The target is GlmU from Actinomycetota, the bifunctional UDP-N-acetylglucosamine diphosphorylase/glucosamine-1-phosphate N-acetyltransferase; the sequence here may be just one domain. Its site is a set of loops, and the binder is a 126-residue nanobody.

Target sequence: MNDRWQLALAERELRARINKQWLANGVTMVDPRQTFIDVTVQIGKDVTLLPGTILQGATVIGDNCEIGPNTRLIDTVVGSGSHVESTVARTSTIGKNAHVGPFANLEPRSSVADNAITSSFYDGQQ

Starting nanobody: EVQLVESGGGLVQAGGSLRLFCAASGFKVGFYTIAWLRQAPGKRREWVADIFNVASIYYADSVKDRFTISRDNAKNTVSLQMNSLKPEDTAIYFCARLPLGNGKVDPRLDEFYDYWGQGTQVTVSS

Co-folded model of the target and the binder:
């Protein structure tokens, strides 16, 4: 018996359970099979998650955000009304009504101001 | 409207403990890095510790393992537990906030903080 295979099956079942709960709570997922949310994550109302979205750790998503596609947020806070596309962010803060990405890389201690619009390949520099 | 108010300072004998509190109003502490800095007589202000969330807590080498920074989002406060106090810990202790911006910030540099408390005196007698 392949222990890694059995672990993968268990993770799939957990993902389905978590996603079903968020869908019932008003989160929109374009493809729940391509949406990965840790149990520790908090998500606001009327949030849309696009395919390839991974939300990990202490991540908090404010109301009315659109996250994805292909976006990984680890221990990151996203203010309400923000759009985060094709971005990796770690231990960072994204303000309200911000537009981040595509292809942004927010290193720890990065922040994006309210109403900011980042350029492509933004890496936390001005 | 944004305010930071420190409390908990006082006179303590070497080896003793104190707990400082930083009460914030006008913003949520969970969206910002909050730091403690201190200024001893005749010296430049020095960074002591900062907190963004449970995954982003940092300490100056001189206080590591003796001081613990923590945050209470419900009370909107940041605390600094100071144990095994030494005479060289004598200083005015300030809490300060790093603003959201488009880039990385360095908490060790005073120029990046946008709001400061008035400070609370800690005096450690030998």
């Amino acid at each position: 018996m392949n222990d890694r295979w059995q672990l993968a099956l268990a993770e799939r079942e957990l993902r389905a359970r978590i996603n079903k709960q968020w869908l019932a709570n008003g989160v929109t997922m374009v493809d729940p099979r391509q949406t990965f949310i840790d149990v520790t994550v908090q998500i606001g109302k009327d949030v849309t998650l696009l395919p390839g979205t991974i939300l990990q750790g202490a991540t908090v998503i404010g109301d009315n955000c659109e996250i994805g596609p292909n976006t990984r947020l680890i221990d990151t806070v996203v203010g309400s009304g923000s759009h985060v596309e094709s971005t990796v962010a770690r231990t960072s803060t994204i303000g309200k009504n911000a537009h981040v990405g595509p292809f942004a890389n927010l290193e720890p201690r990065s922040s994006v101001a309210d109403n900011a619009i980042t350029s492509s390949f933004y890496d936390g520099q001005q | 409207e944004v305010q930071l108010v420190e409390s908990g300072g006082g006179l303590v004998q070497a080896g003793g403990s104190l707990r400082l509190f930083c009460a914030a109003s006008g913003f949520k502490v969970g969206f910002y890095t909050i730091a403690w800095l201190r200024q001893a007589p005749g010296k430049r202000r020095e960074w002591v510790a900062d907190i963004f969330n449970v995954a982003s807590i940092y300490y100056a080498d001189s206080v590591k393992d003796r001081f613990t920074i923590s945050r209470d989002n419900a009370k909107n406060t940041v605390s600094l537990q100071m144990n095994s106090l030494k005479p060289e810990d004598t200083a005015i202790y300030f809490c300060a906030r790093l603003p959201l911006g488009n880039g990385k910030v360095d908490p060790r540099l005073d120029e990046f903080y946008d709001y400061w408390g008035q400070g609370t005196q800690v005096t450690v007698s030998s």

All structures and outcomes here are computed, not measured. Residues are numbered sequentially along each chain, without an antibody numbering scheme. Each design makes one swap in the parent, meaning the best nanobody so far, and is compared with it.

Predicted gain, loss or no change from F52M in CDR2?

Result: Loss, so F52 stays. The parent's ring rests against target V77, T91, S92 and T93. Flexible methionine may fit this patch less well, but the design has no reliable pose in which to check that.

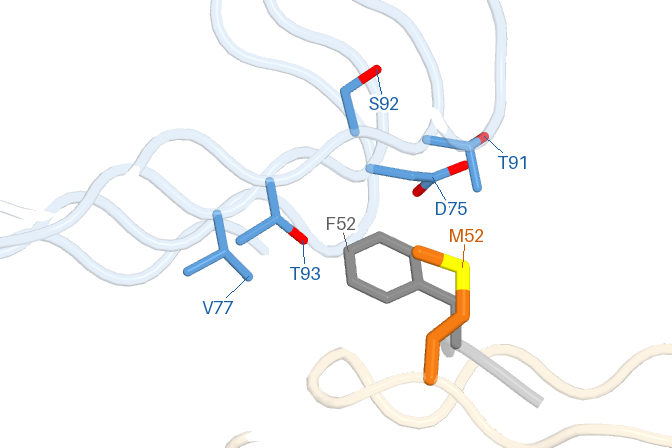
F52M, with the old side chain in gray, the new one in orange, and target D75, V77, T91, S92 and T93 in blue. Throughout, dashed lines are the polar contacts of just the one model drawn; some don't hold up in repeat predictions, and the text doesn't count them.

How does predicted binding shift, if at all, with G101V in CDR3?

Result: It shifts upward, and this design becomes the parent. The backbone at 101 keeps its hydrogen bond to target S111 and loses one to V112, while binder K104 gains contact with target S110. The contacts alone do not explain the gain; valine may help by making the loop less flexible.

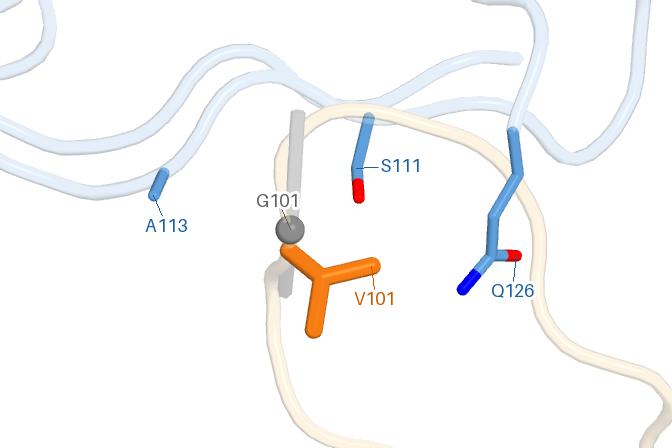
G101V with target S111, A113 and Q126.

Does D50W in CDR2 improve the modelled fit to the target?

Result: No, predicted binding worsens sharply, and D50 stays. The aspartate forms a salt bridge with target R109, whereas the tryptophan design cannot be placed with confidence. Lost charge is a likely cause, and added bulk may contribute.

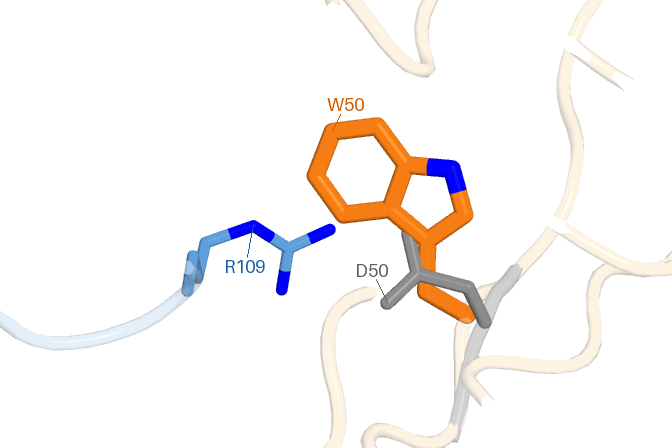
D50W overlaid on the parent's pose, with target R109.

Is N53H in CDR2 expected to bind at least as well as the parent?

Result: No, it falls short, so N53 is kept. Asparagine hydrogen-bonds to the backbone of target D75, while histidine only lies against D75 and V77. That contact apparently cannot replace a well-placed hydrogen bond.

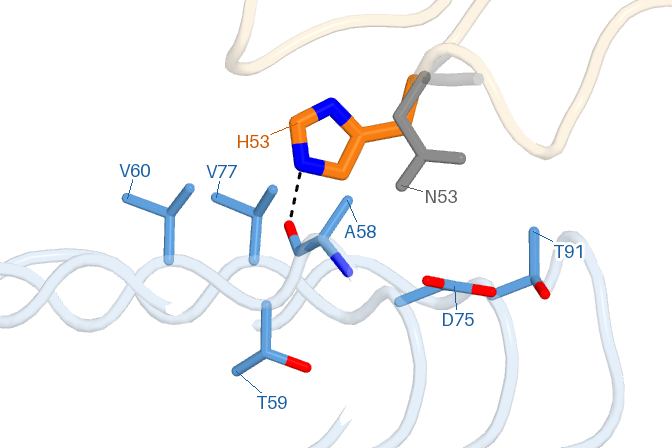
N53H with target A58, T59, V60, D75, V77 and T91.

Does K104D in CDR3 bring a predicted gain, a loss or no change?

Result: A large loss, and the parent stands. Its lysine forms a salt bridge with target E107, contacts S110 and makes a backbone hydrogen bond to Q126. The aspartate design has no dependable pose. A negative charge placed near E107 is probably repelled.

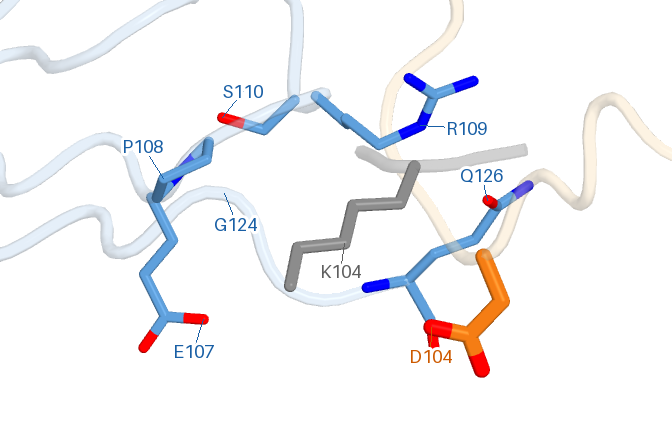
K104D overlaid on the parent's pose, with target E107, P108, R109, S110, G124 and Q126.

Which way, if any, does A55R in CDR2 move predicted binding?

Result: It hardly moves, so A55 remains. Alanine sits against target D75, and arginine keeps that contact while adding a salt bridge. The cost of ordering and desolvating a long, charged side chain may cancel the benefit.

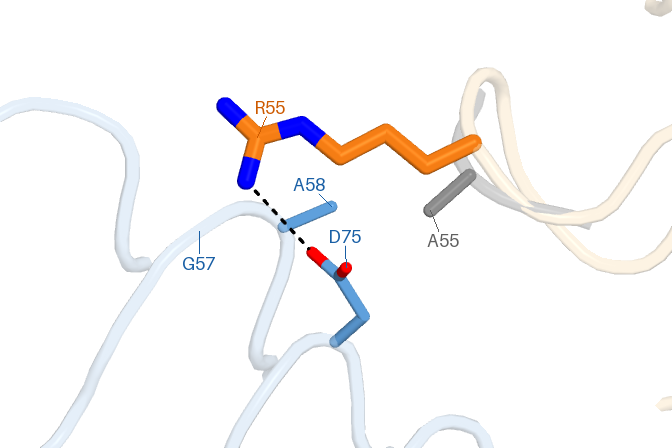
A55R with target G57, A58 and D75.

Does D50N make the modelled interface more complementary?

Result: No, predicted binding is far worse, and D50 is retained. Asparagine is about the size of aspartate but cannot form its salt bridge with target R109, and no trustworthy pose emerges. Together with D50W, this suggests that the negative charge itself matters.

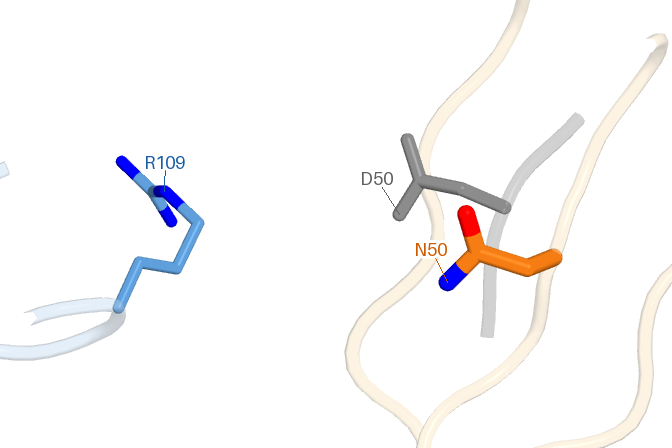
D50N with target R109.

With the parent's predicted binding as the bar, does P99K in CDR3 clear it?

Result: Yes, and surpasses it, so K99 is carried forward. Proline has no steady target contact, and lysine only grazes target S111. Elsewhere, binder F31 gains contact with target V60 and G62, and binder V105 forms a backbone-to-backbone hydrogen bond with target R109. The benefit looks indirect: removing proline's constraint may let the loops settle differently.

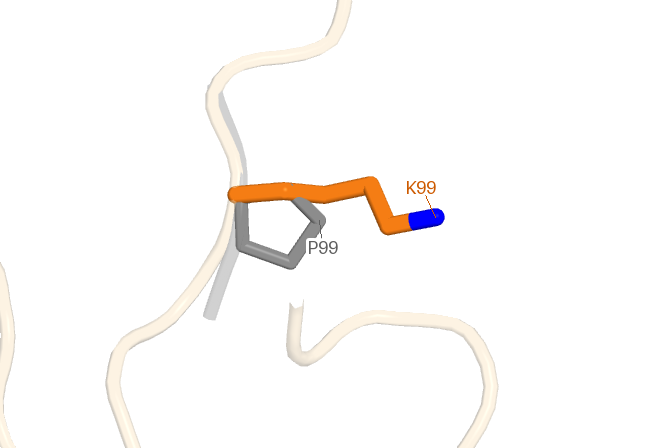
P99K, with no target residue near enough to be drawn.

Gain, loss or no change in predicted binding from L100G in CDR3?

Result: A large loss, so L100 stays. Leucine presses against target T93 and S111, whereas glycine merely brushes S111 and A113. Binder F31 also loses contact with target G79. Removing the side chain probably leaves a gap and loosens the loop.

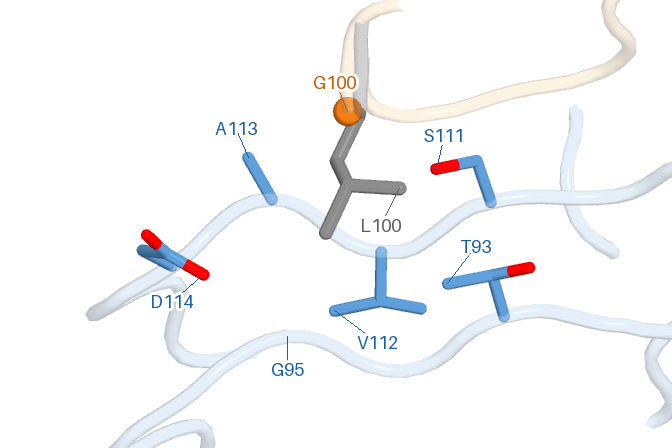
L100G with target T93, G95, S111, V112, A113 and D114.

How does computed binding respond, if at all, to G30I in CDR1?

Result: It rises, and I30 joins the parent. Glycine scarcely reaches target V77, while isoleucine settles against target V60. This nonpolar contact plausibly explains the gain, which comes even though binder F31 loses its contact with target G79.

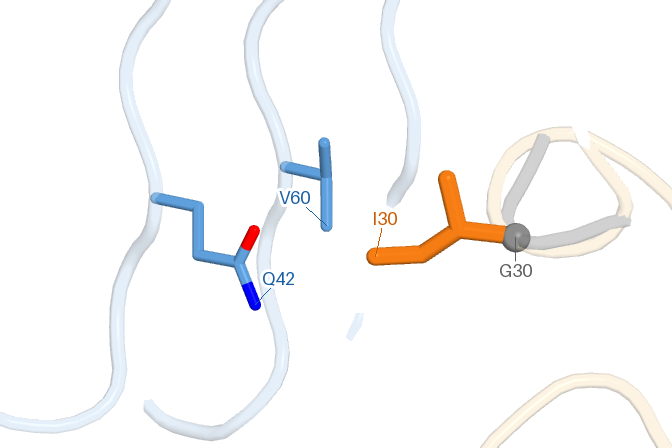
G30I with target Q42 and V60.

Does F52Y improve the modelled match between nanobody and target?

Result: No, predicted binding worsens greatly, and the parent is unchanged. Tyrosine keeps the ring's contacts with target V77, T91, S92 and T93. It adds hydrogen bonds to the backbones of V77, S92 and T93, and to the T93 side chain. However, binder A55 loses contact with target D75, and binder K104 with target S110. Accommodating the hydroxyl may shift the nanobody and carry a desolvation cost that the new bonds do not repay.

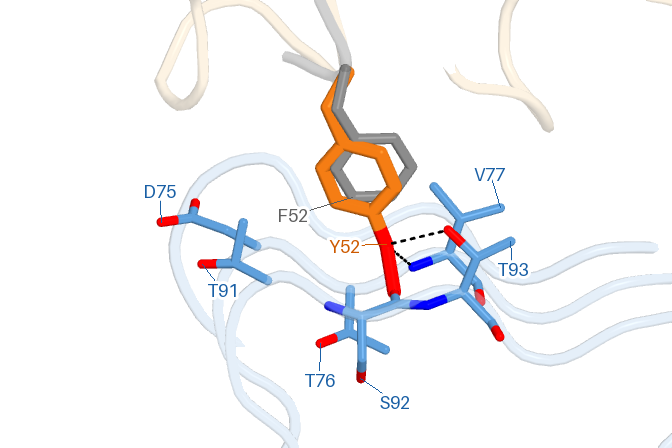
F52Y with target D75, T76, V77, T91, S92 and T93.

Is Y58N in CDR2 predicted to be at least as good as the parent?

Result: Yes, it roughly matches it, though without a gain Y58 is kept. Tyrosine leans on target R109, which asparagine only skims. The ring's contact therefore seems to contribute little.

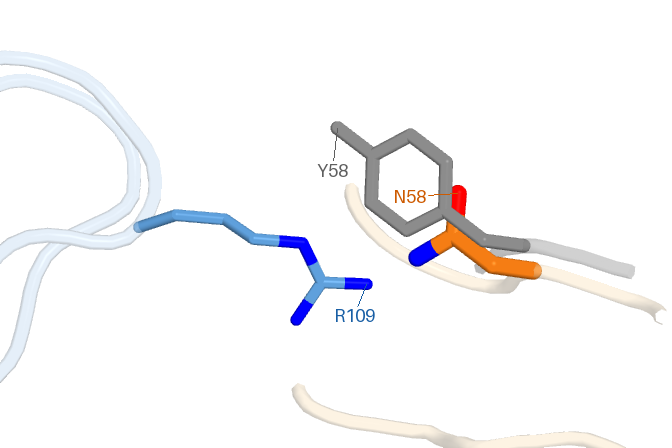
Y58N with target R109.

Is the prediction for G103S in CDR3 a gain, a loss or no change?

Result: Essentially no change, so G103 remains. Both residues hydrogen-bond through their backbone to target S111 and Y122, and serine adds a bond to Q126. Binder V101 and N102 gain backbone hydrogen bonds to target V112 and Y122 respectively, while binder K104 loses contact with target S110. The extra bonds bring no evident advantage.

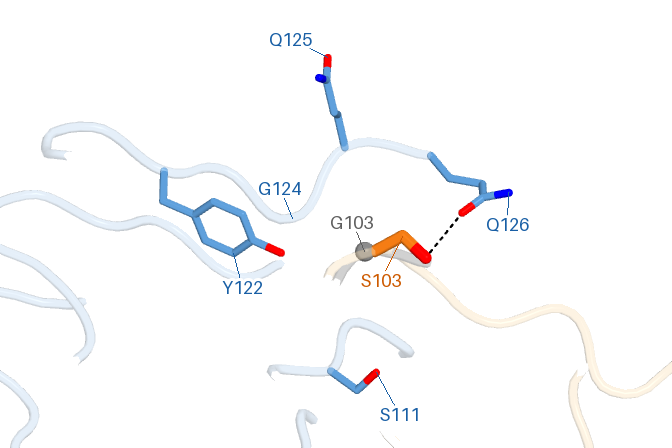
G103S with target S111, Y122, G124, Q125 and Q126.

What shift in predicted binding, if any, comes with F52L?

Result: An upward one, and this design becomes the parent. Phenylalanine touches target V77, T91, S92 and T93, whereas leucine keeps only V77. Meanwhile, binder S56 meets target T91, and binder V101 regains its backbone hydrogen bond with target V112. A compact, branched side chain may let neighbouring residues seat better, in a way that flexible methionine and larger tyrosine do not.

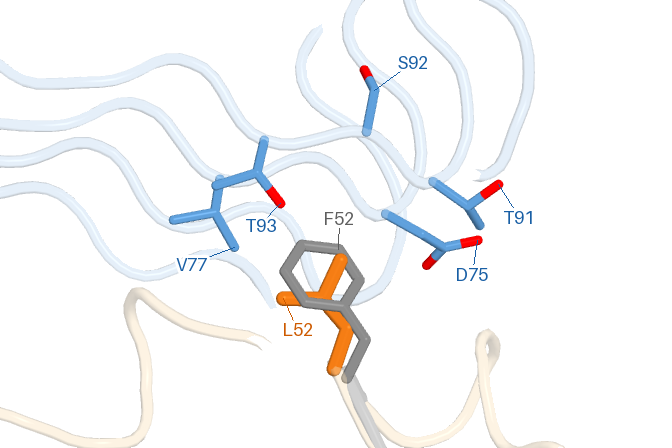
F52L with target D75, V77, T91, S92 and T93.

Does K104N improve complementarity at the modelled interface?

Result: No, predicted binding is about the same, and K104 stays. In this parent, lysine forms a salt bridge with target E107, lies against R109, S110, Q125 and Q126, and shares a backbone hydrogen bond with G124. Asparagine makes only glancing contact with target P108, R109, S110, G124 and Q125. Since the salt bridge appears dispensable, the large loss with K104D more likely reflects the added negative charge, although that swap has a different parent.

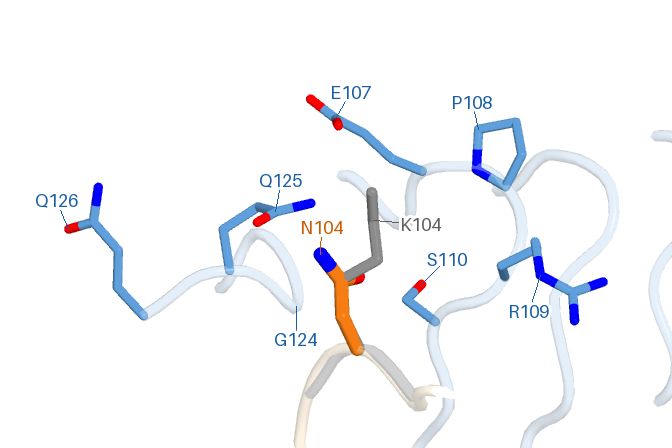
K104N with target E107, P108, R109, S110, G124, Q125 and Q126.

The best design overall combines G30I, F52L, P99K and G101V. It ranks far above the starting nanobody in predicted binding, and its interface is modelled with confidence.

Final nanobody: EVQLVESGGGLVQAGGSLRLFCAASGFKVIFYTIAWLRQAPGKRREWVADILNVASIYYADSVKDRFTISRDNAKNTVSLQMNSLKPEDTAIYFCARLKLVNGKVDPRLDEFYDYWGQGTQVTVSS

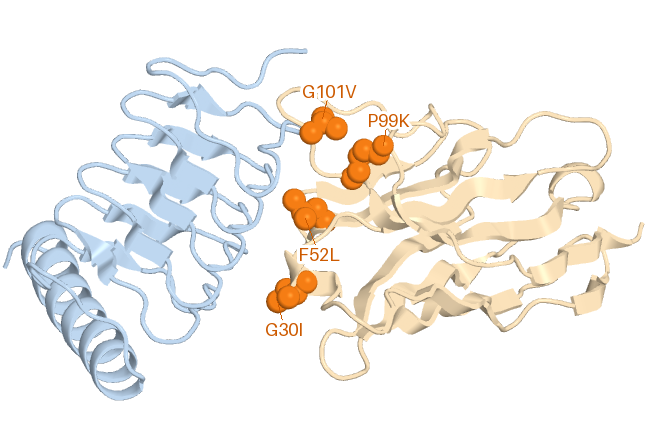
The whole final complex, with the target in pale blue, the nanobody in pale orange and side chains that differ from the start as orange spheres.

Against this target, the predictions favor a negative charge at binder position 50, facing target R109, and a substantial nonpolar side chain at 100, against target T93. They also favor nonpolar cover for target V60 and V77, supplied by binder I30, F31 and L52, with leucine the best residue tried at 52. Binder N53 suits the backbone of target D75 as a hydrogen-bond partner.

In CDR3, binder residues 101 to 105 hold the target largely through backbone hydrogen bonds, so loop shape probably matters. The predictions prefer valine to glycine at 101 and lysine to proline at 99. They tolerate arginine at 55, serine at 103, and asparagine at 58 or 104.

The swaps to avoid, by these predictions, are those that remove the charge at 50, put an acid at 104, strip the side chain from 100, or place histidine at 53 or methionine or tyrosine at 52. An added hydrogen bond or salt bridge is not enough reason to expect tighter binding.